Mutating a minibinder against ribosomal protein bS6

The target was small ribosomal subunit protein bS6 from a Deltaproteobacteria bacterium.

Target sequence: MIGYETTYILRADVSDEVQKTFLEKLKGIITTAGGQVIAVEDWGRRRLAYPIQKENRGYYTYLLYTGNNALVAELERNLRINEQALRFLSVKLEDDFDPATFKRRPSPNLAPTVGVTPVTPVGAPVEERKEVTHG

Starting binder: GLFDENSTLKLSLYEIKRGIYAVIVEIRKKGDDYDIMYILYYNKKTKEIKALGMEDENSKKLIKAMKKYFKKNKKIDKEEMKKLLKEFFKNQ

Folding the sequences together gives this model.
């Protein structure tokens, strides 16, 4: 089973409902094709380094999943035709992907601090990817 | 530029698969509501770089600079790369 990650940027002005509906559509494409959704990370609204389609901000979402090249192509087709999607990028990870042994990178620091107290589920994996540093 | 003396840059560098590196840059600039995010993937085997969060000519310039860095350096130094990125974003 092949591992993939797809990160995509929606227009920042999309409602939470529109974002959730589109996310559920993408997850459905993965599961219908026989893939498995391993993780969904909401990276939040970010400023773009330079405008994309005259937008200065974007709403970042990260997907970690299993599938094949045809599944990734279908995901990307849906992103390409969605008028709310600004950019996306998919990366093939491993041909022998094992969710149990795969070390995920830490999520980017996106803590929404306004009125929200984070709750860490008991037993939820917080795994670091191998970090390449030499100093 | 996108980075100045009142900015902070967080660099996250990972080998997500043998020979493929993910470089995630987050910049917090004083006065901005949201952090800047830029994501770059480097494939050491093919020498290709793919990026997310910046369009067109500025992505090409950063990709070119990163290719030069990876070609010159067999070992990746996170602090050296962070310095390179800070200088790049100051001048943009």
């Amino acid at each position: 089973m092949i591992g993939y990650e797809t990160t995509y940027i929606l227009r920042a002005d999309v409602s939470d409902e529109v974002q959730k509906t589109f996310l559920e559509k993408l997850k459905g494409i993965i599961t219908t094709a026989g893939g498995q959704v391993i993780a969904v990370e909401d990276w939040g609204r970010r400023r773009l380094a330079y405008p994309i389609q005259k937008e200065n901000r974007g709403y970042y979402t990260y997907l970690l999943y299993t599938g094949n090249n045809a599944l990734v192509a279908e995901l990307e087709r849906n992103l390409r035709i969605n008028e709310q999607a600004l950019r996306f990028l998919s990366v093939k990870l491993e041909d022998d992907f094992d969710p149990a042994t795969f070390k995920r990178r830490p999520s980017p620091n996106l803590a929404p601090t306004v009125g929200v107290t984070p709750v860490t589920p008991v037993g939820a994996p917080v795994e670091e990817r191998k970090e390449v540093t030499h100093g | 530029g996108l980075f100045d003396e009142n900015s902070t840059l967080k660099l996250s560098l990972y080998e997500i698969k043998r020979g493929i590196y993910a470089v995630i840059v987050e910049i917090r600039k004083k006065g901005d509501d949201y952090d800047i995010m830029y994501i770059l993937y480097y494939n050491k085997k093919t020498k290709e770089i793919k990026a997310l969060g910046m369009e067109d000519e500025n992505s090409k310039k950063l990709i070119k600079a990163m290719k030069k860095y990876f070609k010159k350096n067999k070992k990746i130094d996170k602090e050296e790369m962070k310095k390179l990125l800070k200088e790049f974003f100051k001048n943009q």

Every structure here was modeled, and every effect on binding is a prediction rather than a measurement.

The first mutant put asparagine in place of both Lys10 and Lys75 of the binder. Predicted affinity decreased, so the starting design remained the parent, the best design so far. Position 10, on the first strand, grazed target Asn109 either way, but loop residue 75 let go of target His134. Backbone hydrogen bonds to target Ala49, Lys130 and Val132 also disappeared, which may have contributed.

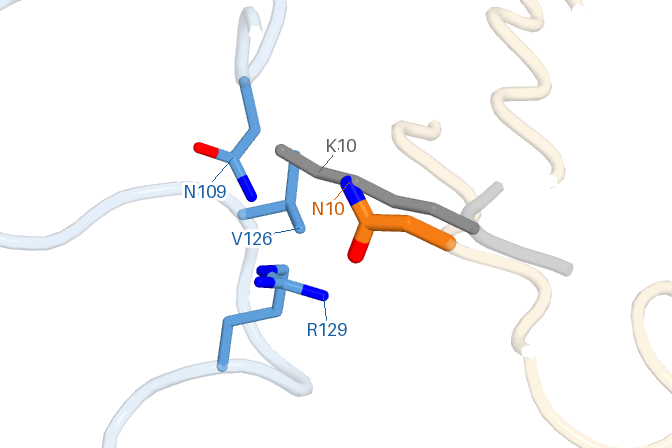
Asparagine (orange) in place of binder Lys10 (gray), with target Asn109, Val126 and Arg129 in blue. These views use one predicted model apiece and draw its polar contacts as dashes; the discussion ignores those that don't recur across predictions.

Aspartate in place of Glu26, with valine in place of Met37, was computed to be strongly unfavorable. On the parent's second strand, Glu26 formed a salt bridge with target Arg46. On the third, Met37 lay against target Trp43, Arg46, Tyr60 and Pro108. The mutant could not be placed reliably, perhaps because the shorter side chains fell short of that surface.

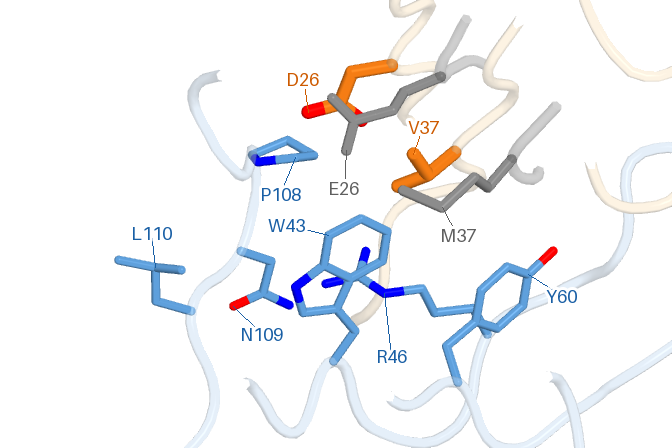
Valine at binder position 37 and aspartate at 26, with target Trp43, Arg46 and Pro108.

With phenylalanine in place of Leu13 and leucine in place of Tyr41, predicted affinity decreased sharply, leaving no dependable pose. First-strand Leu13 had touched target Val132. Third-strand Tyr41 had hydrogen-bonded to target Glu5 while covering Leu89 and Val91. Leucine keeps the hydrophobic character but has no hydroxyl for that bond.

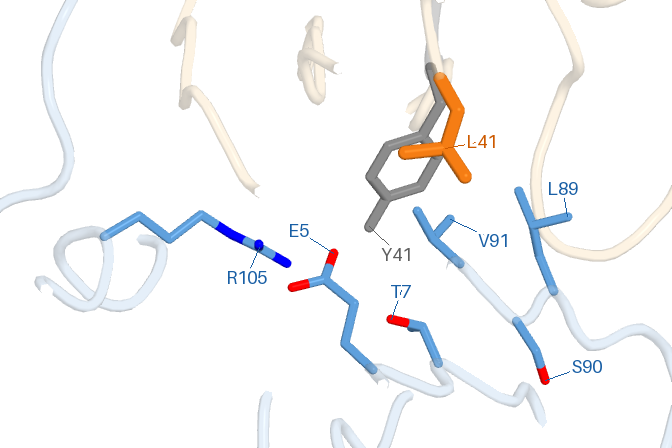
Leucine in place of binder Tyr41, overlaid on the parent's pose, with target Glu5, Leu89 and Val91.

Glutamate in place of Met37 and valine in place of Tyr41 also brought a large decrease in predicted affinity. The binding mode was uncertain, but a charge beside target Trp43 and the loss of the tyrosine's ring and hydroxyl were both plausible costs.

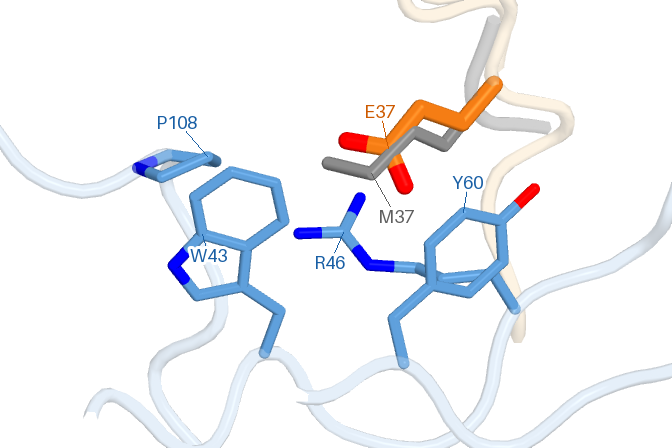
Glutamate in place of binder Met37, overlaid on the parent's pose, with target Trp43, Arg46 and Tyr60.

Valine in place of Tyr14, paired with phenylalanine in place of Tyr34, was computed to be unfavorable. Loop residue 34 still lay against target Arg45, Arg46, Arg47 and Arg57, while first-strand residue 14 kept target Arg105 and traded Glu131 for Pro106. The binder shifted and lost backbone bonds to target Lys130 and Val132, a possible source of the penalty.

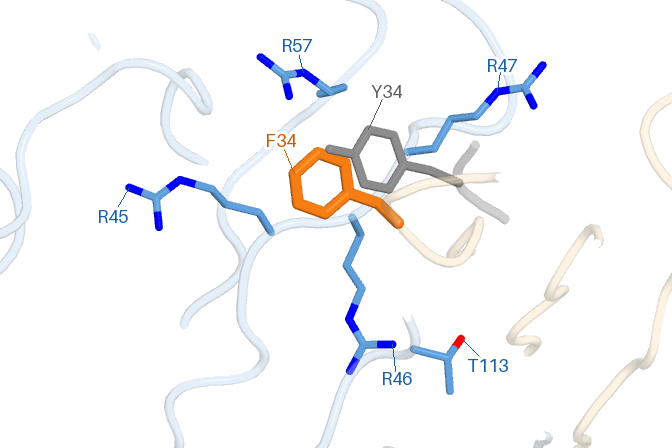
Phenylalanine in place of binder Tyr34, with target Arg45, Arg46, Arg47 and Arg57.

Next came glutamate in place of Asp32 and proline in place of Leu52. Predicted affinity decreased steeply, and no clear pose emerged. Loop residue Asp32 had paired with target Arg47, and fourth-strand Leu52 had nestled against target Thr7, Ile9, Arg87, Phe88 and Leu89. Proline lacks a backbone amide hydrogen and may have distorted that strand.

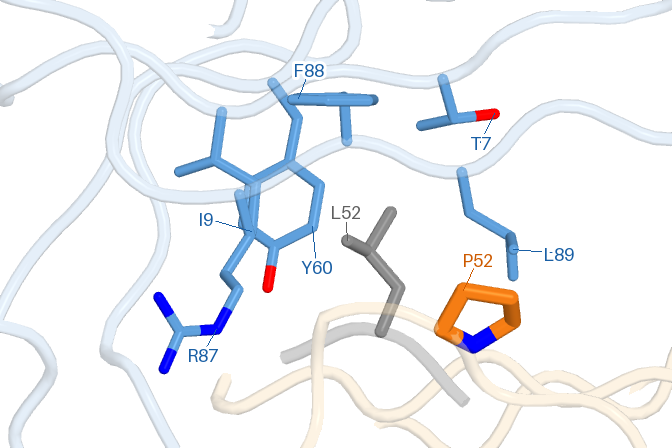
Proline in place of binder Leu52, overlaid on the parent's pose, with target Thr7, Ile9 and Leu89.

A mutant with glutamate in place of Lys17 and tyrosine in place of Leu52 was computed to be highly unfavorable. First-strand Lys17 had hydrogen-bonded to the backbone of target Leu93. Glutamate cannot donate such a bond, and tyrosine may have been too bulky for the leucine's site, though there was no trustworthy pose to confirm either idea.

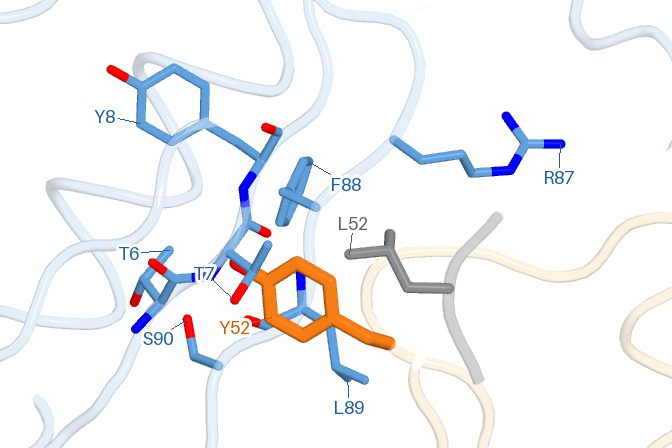
Tyrosine in place of binder Leu52, overlaid on the parent's pose, with target Thr7, Phe88 and Leu89.

Arginine in place of Leu52 and glutamine in place of Glu55 greatly decreased predicted affinity and left the docking unresolved. Loop residue Glu55 had formed a salt bridge with target Arg87. The mutations removed that negative partner and put a positive charge on the largely hydrophobic patch beside it, probably a poor match.

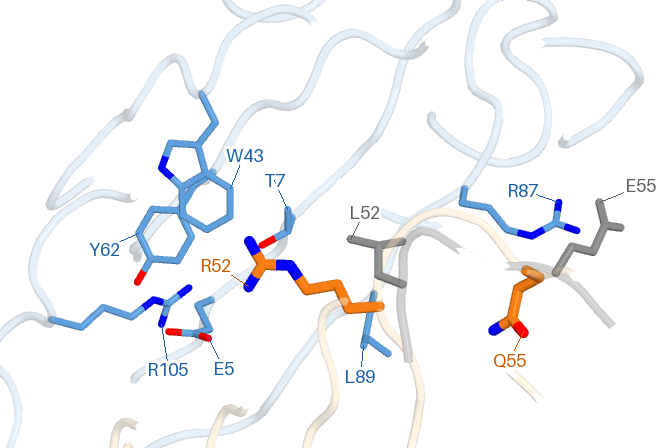
Arginine at binder position 52 and glutamine at 55, overlaid on the parent's pose, with target Arg87 and Leu89.

With leucine in place of Met54 and serine in place of Glu55, predicted affinity decreased. In this loop, Met54 had rested on target Ala49 and Tyr50, whereas leucine only brushed Arg87. Serine touched target Tyr50 but made no salt bridge. The shifted binder also lost a backbone bond to target Arg47, so several losses may have added up.

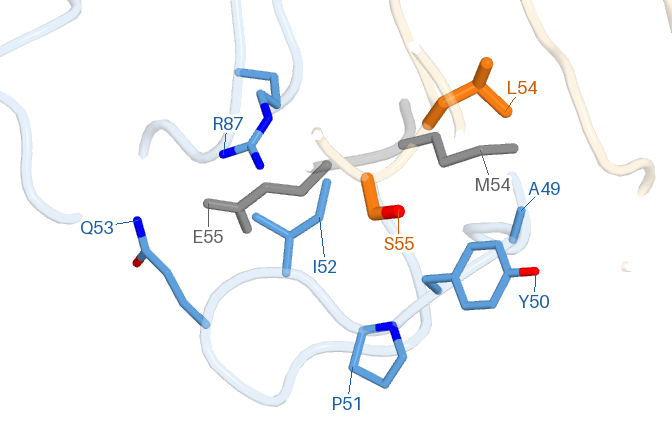
Leucine at binder position 54 and serine at 55, with target Ala49, Tyr50 and Arg87.

Phenylalanine in place of Leu13, this time with serine in place of Ile36, was computed to be very unfavorable. Third-strand Ile36 had leaned on target Arg47 and Ala49, which a small polar serine would probably cover poorly. No credible pose remained, and the phenylalanine could equally have been responsible.

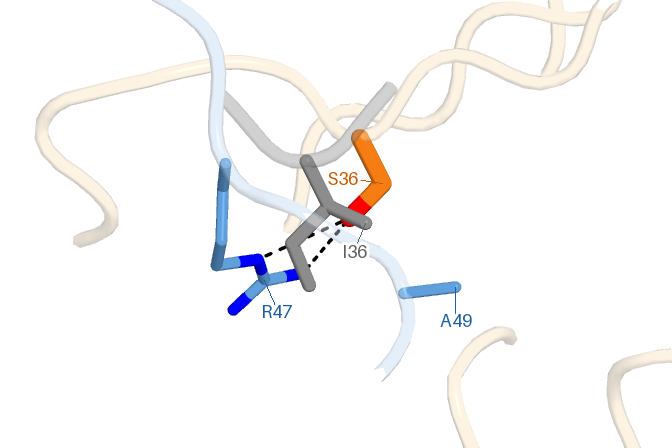
Serine in place of binder Ile36, with target Arg47 and Ala49.

Serine in place of Glu26 and histidine in place of Asp35 produced a large decrease in predicted affinity and an uncertain pose. Loop residue Asp35 had bonded to target Arg47 backbone to backbone. Removing two negative charges beside the target's arginines may have weakened the attraction.

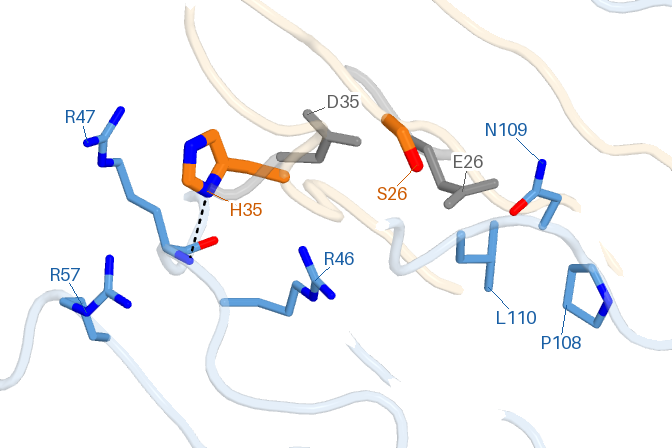
Histidine at binder position 35 and serine at 26, with target Arg46, Arg47 and Arg57.

Another mutant carried arginine in place of Leu13 and tryptophan in place of Met37. Its predicted affinity decreased sharply, without a reliable pose. Arginine brought charge to a hydrophobic contact with target Val132, and rigid tryptophan may not have fitted where flexible methionine met target Trp43.

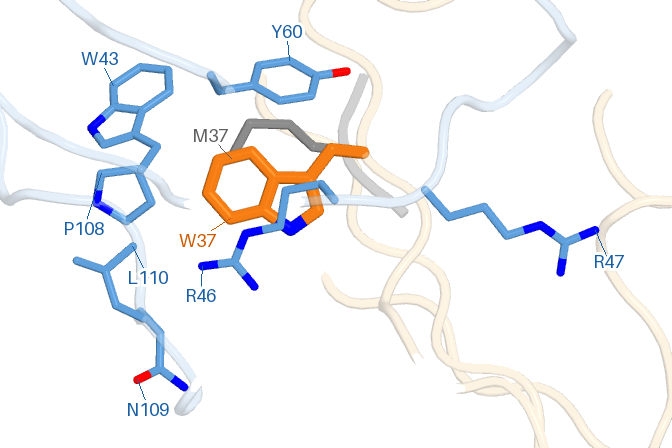
Tryptophan in place of binder Met37, with target Trp43, Arg46 and Tyr60.

Methionine in place of Glu26, with glutamine in place of Lys78, was computed to be favorable, and this mutant became the parent. Met26 still touched target Pro108 but gave up the salt bridge to Arg46, while residue 78, on the second helix, lost its bridge to target Glu131. Evidently neither was essential. The binder shifted away from target Val132, and its Tyr14, Lys17 and Ile24 gained contacts with target Arg104, Glu94 and Trp43, respectively, which may have outweighed the losses.

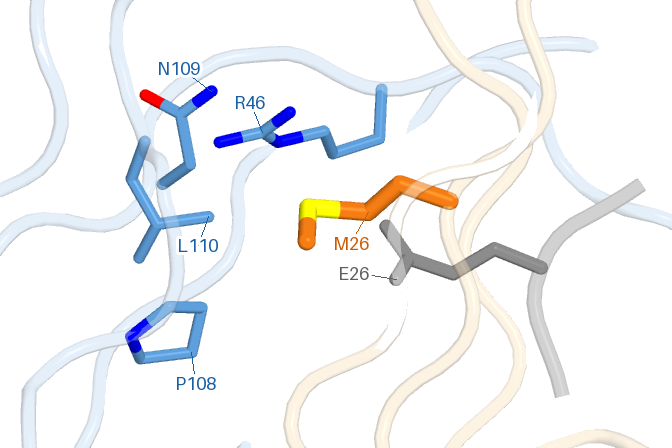
Methionine in place of binder Glu26, with target Arg46, Pro108 and Asn109.

With tyrosine in place of Phe3 and isoleucine in place of Glu55, predicted affinity decreased greatly, and the pose became doubtful. Loop residue Phe3 had made no consistent target contact, so losing the charge that paired with target Arg87 seemed the likelier cause, though it was not tested alone.

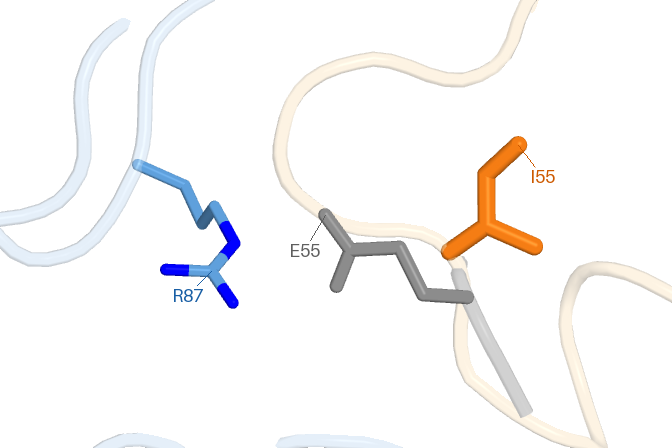
Isoleucine in place of binder Glu55, overlaid on the parent's pose, with target Arg87.

Phenylalanine in place of Tyr14 and proline in place of Lys86 were computed to be strongly unfavorable, with no convincing placement. Tyr14 had lain along target Arg104, Arg105 and Pro106, while Lys86 had no lasting contact. Proline may have disrupted the second helix, or the tyrosine's hydroxyl may have mattered.

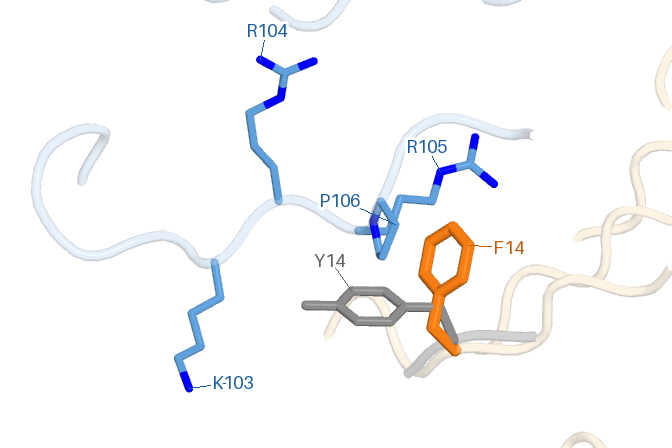
Phenylalanine in place of binder Tyr14, overlaid on the parent's pose, with target Arg104, Arg105 and Pro106.

With valine in place of Ile16 and tyrosine in place of Ile24, predicted affinity increased, and both mutations were kept. In a shifted pose, first-strand Val16 retained target Leu93 but lost Phe102. Second-strand Tyr24 kept the contacts with target Trp43 and Pro108 and added packing and a hydrogen bond with Arg105. Its longer reach plausibly helped.

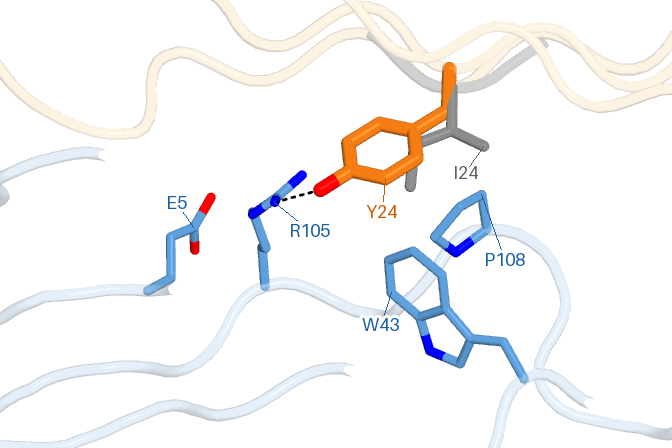
Tyrosine in place of binder Ile24, with target Trp43, Arg105 and Pro108.

Glutamate in place of Tyr14 and phenylalanine in place of Tyr24 decreased predicted affinity steeply. The binder moved, Glu14 touched target Arg105 but no longer Pro106, and Phe24 kept its packing without the hydrogen bond to target Arg105. These modest changes did not fully explain so large a drop.

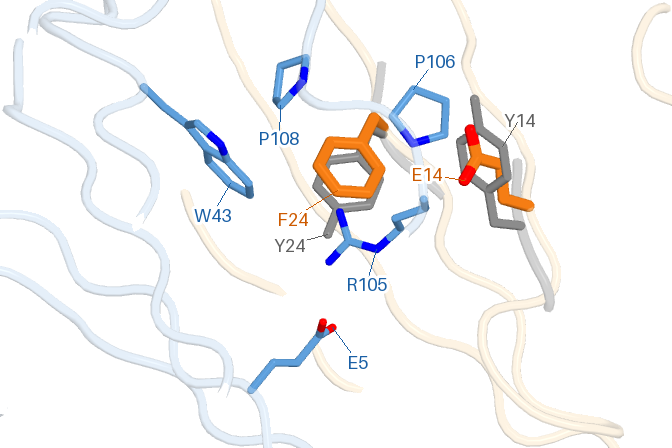
Phenylalanine at binder position 24 and glutamate at 14, with target Trp43, Arg105 and Pro106.

Arginine in place of Ala22, with glutamate in place of Asp33, was computed to be favorable and gave a new parent. On the second strand, alanine had made no stable contact, whereas arginine reached target Glu5 to form a salt bridge. Loop residue 33 lost its faint contact with target Thr113 and Val114. The bridge may have outweighed packing lost as the pose shifted, between binder Tyr24 and target Arg105 and between binder Ile39 and target Trp43.

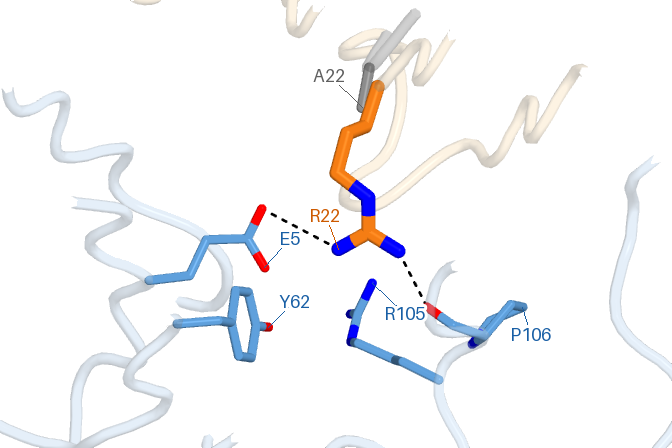
Arginine in place of binder Ala22, with target Glu5, Tyr62 and Arg105.

That mutant was the best overall, with predicted affinity far above the starting design's. It carried Val16, Arg22, Tyr24, Met26, Glu33 and Gln78.

Final binder: GLFDENSTLKLSLYEVKRGIYRVYVMIRKKGDEYDIMYILYYNKKTKEIKALGMEDENSKKLIKAMKKYFKKNKKIDQEEMKKLLKEFFKNQ

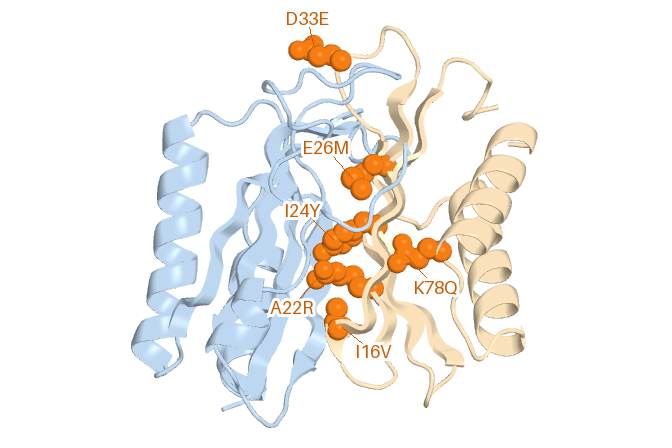
The final complex, with the target pale blue, the binder pale orange and the mutated side chains as orange spheres.

The predictions favored a binder that covered the target's strands with well-fitted hydrophobic side chains: Leu52 against target Ile9, Phe88 and Leu89, Met37 against target Trp43, and Tyr24 against target Trp43 and Pro108. They also favored Tyr14 beside target Pro106 and an aromatic ring at 34 among the target's arginines. Polar partners completed the interface, with binder Arg22 and Tyr41 meeting target Glu5, and binder Asp32, Asp35 and Glu55 pairing with target Arg47, Arg46 and Arg87.

Because mutations came in pairs, advice on any one position is an inference. The predictions argued against proline in the binder's strands or helices, charged or bulky aromatic residues at 37 and 52, smaller aliphatic residues at 41, and removing the acid at 55. They did allow salt bridges at 26 and 78 to be given up in a design that gained packing elsewhere.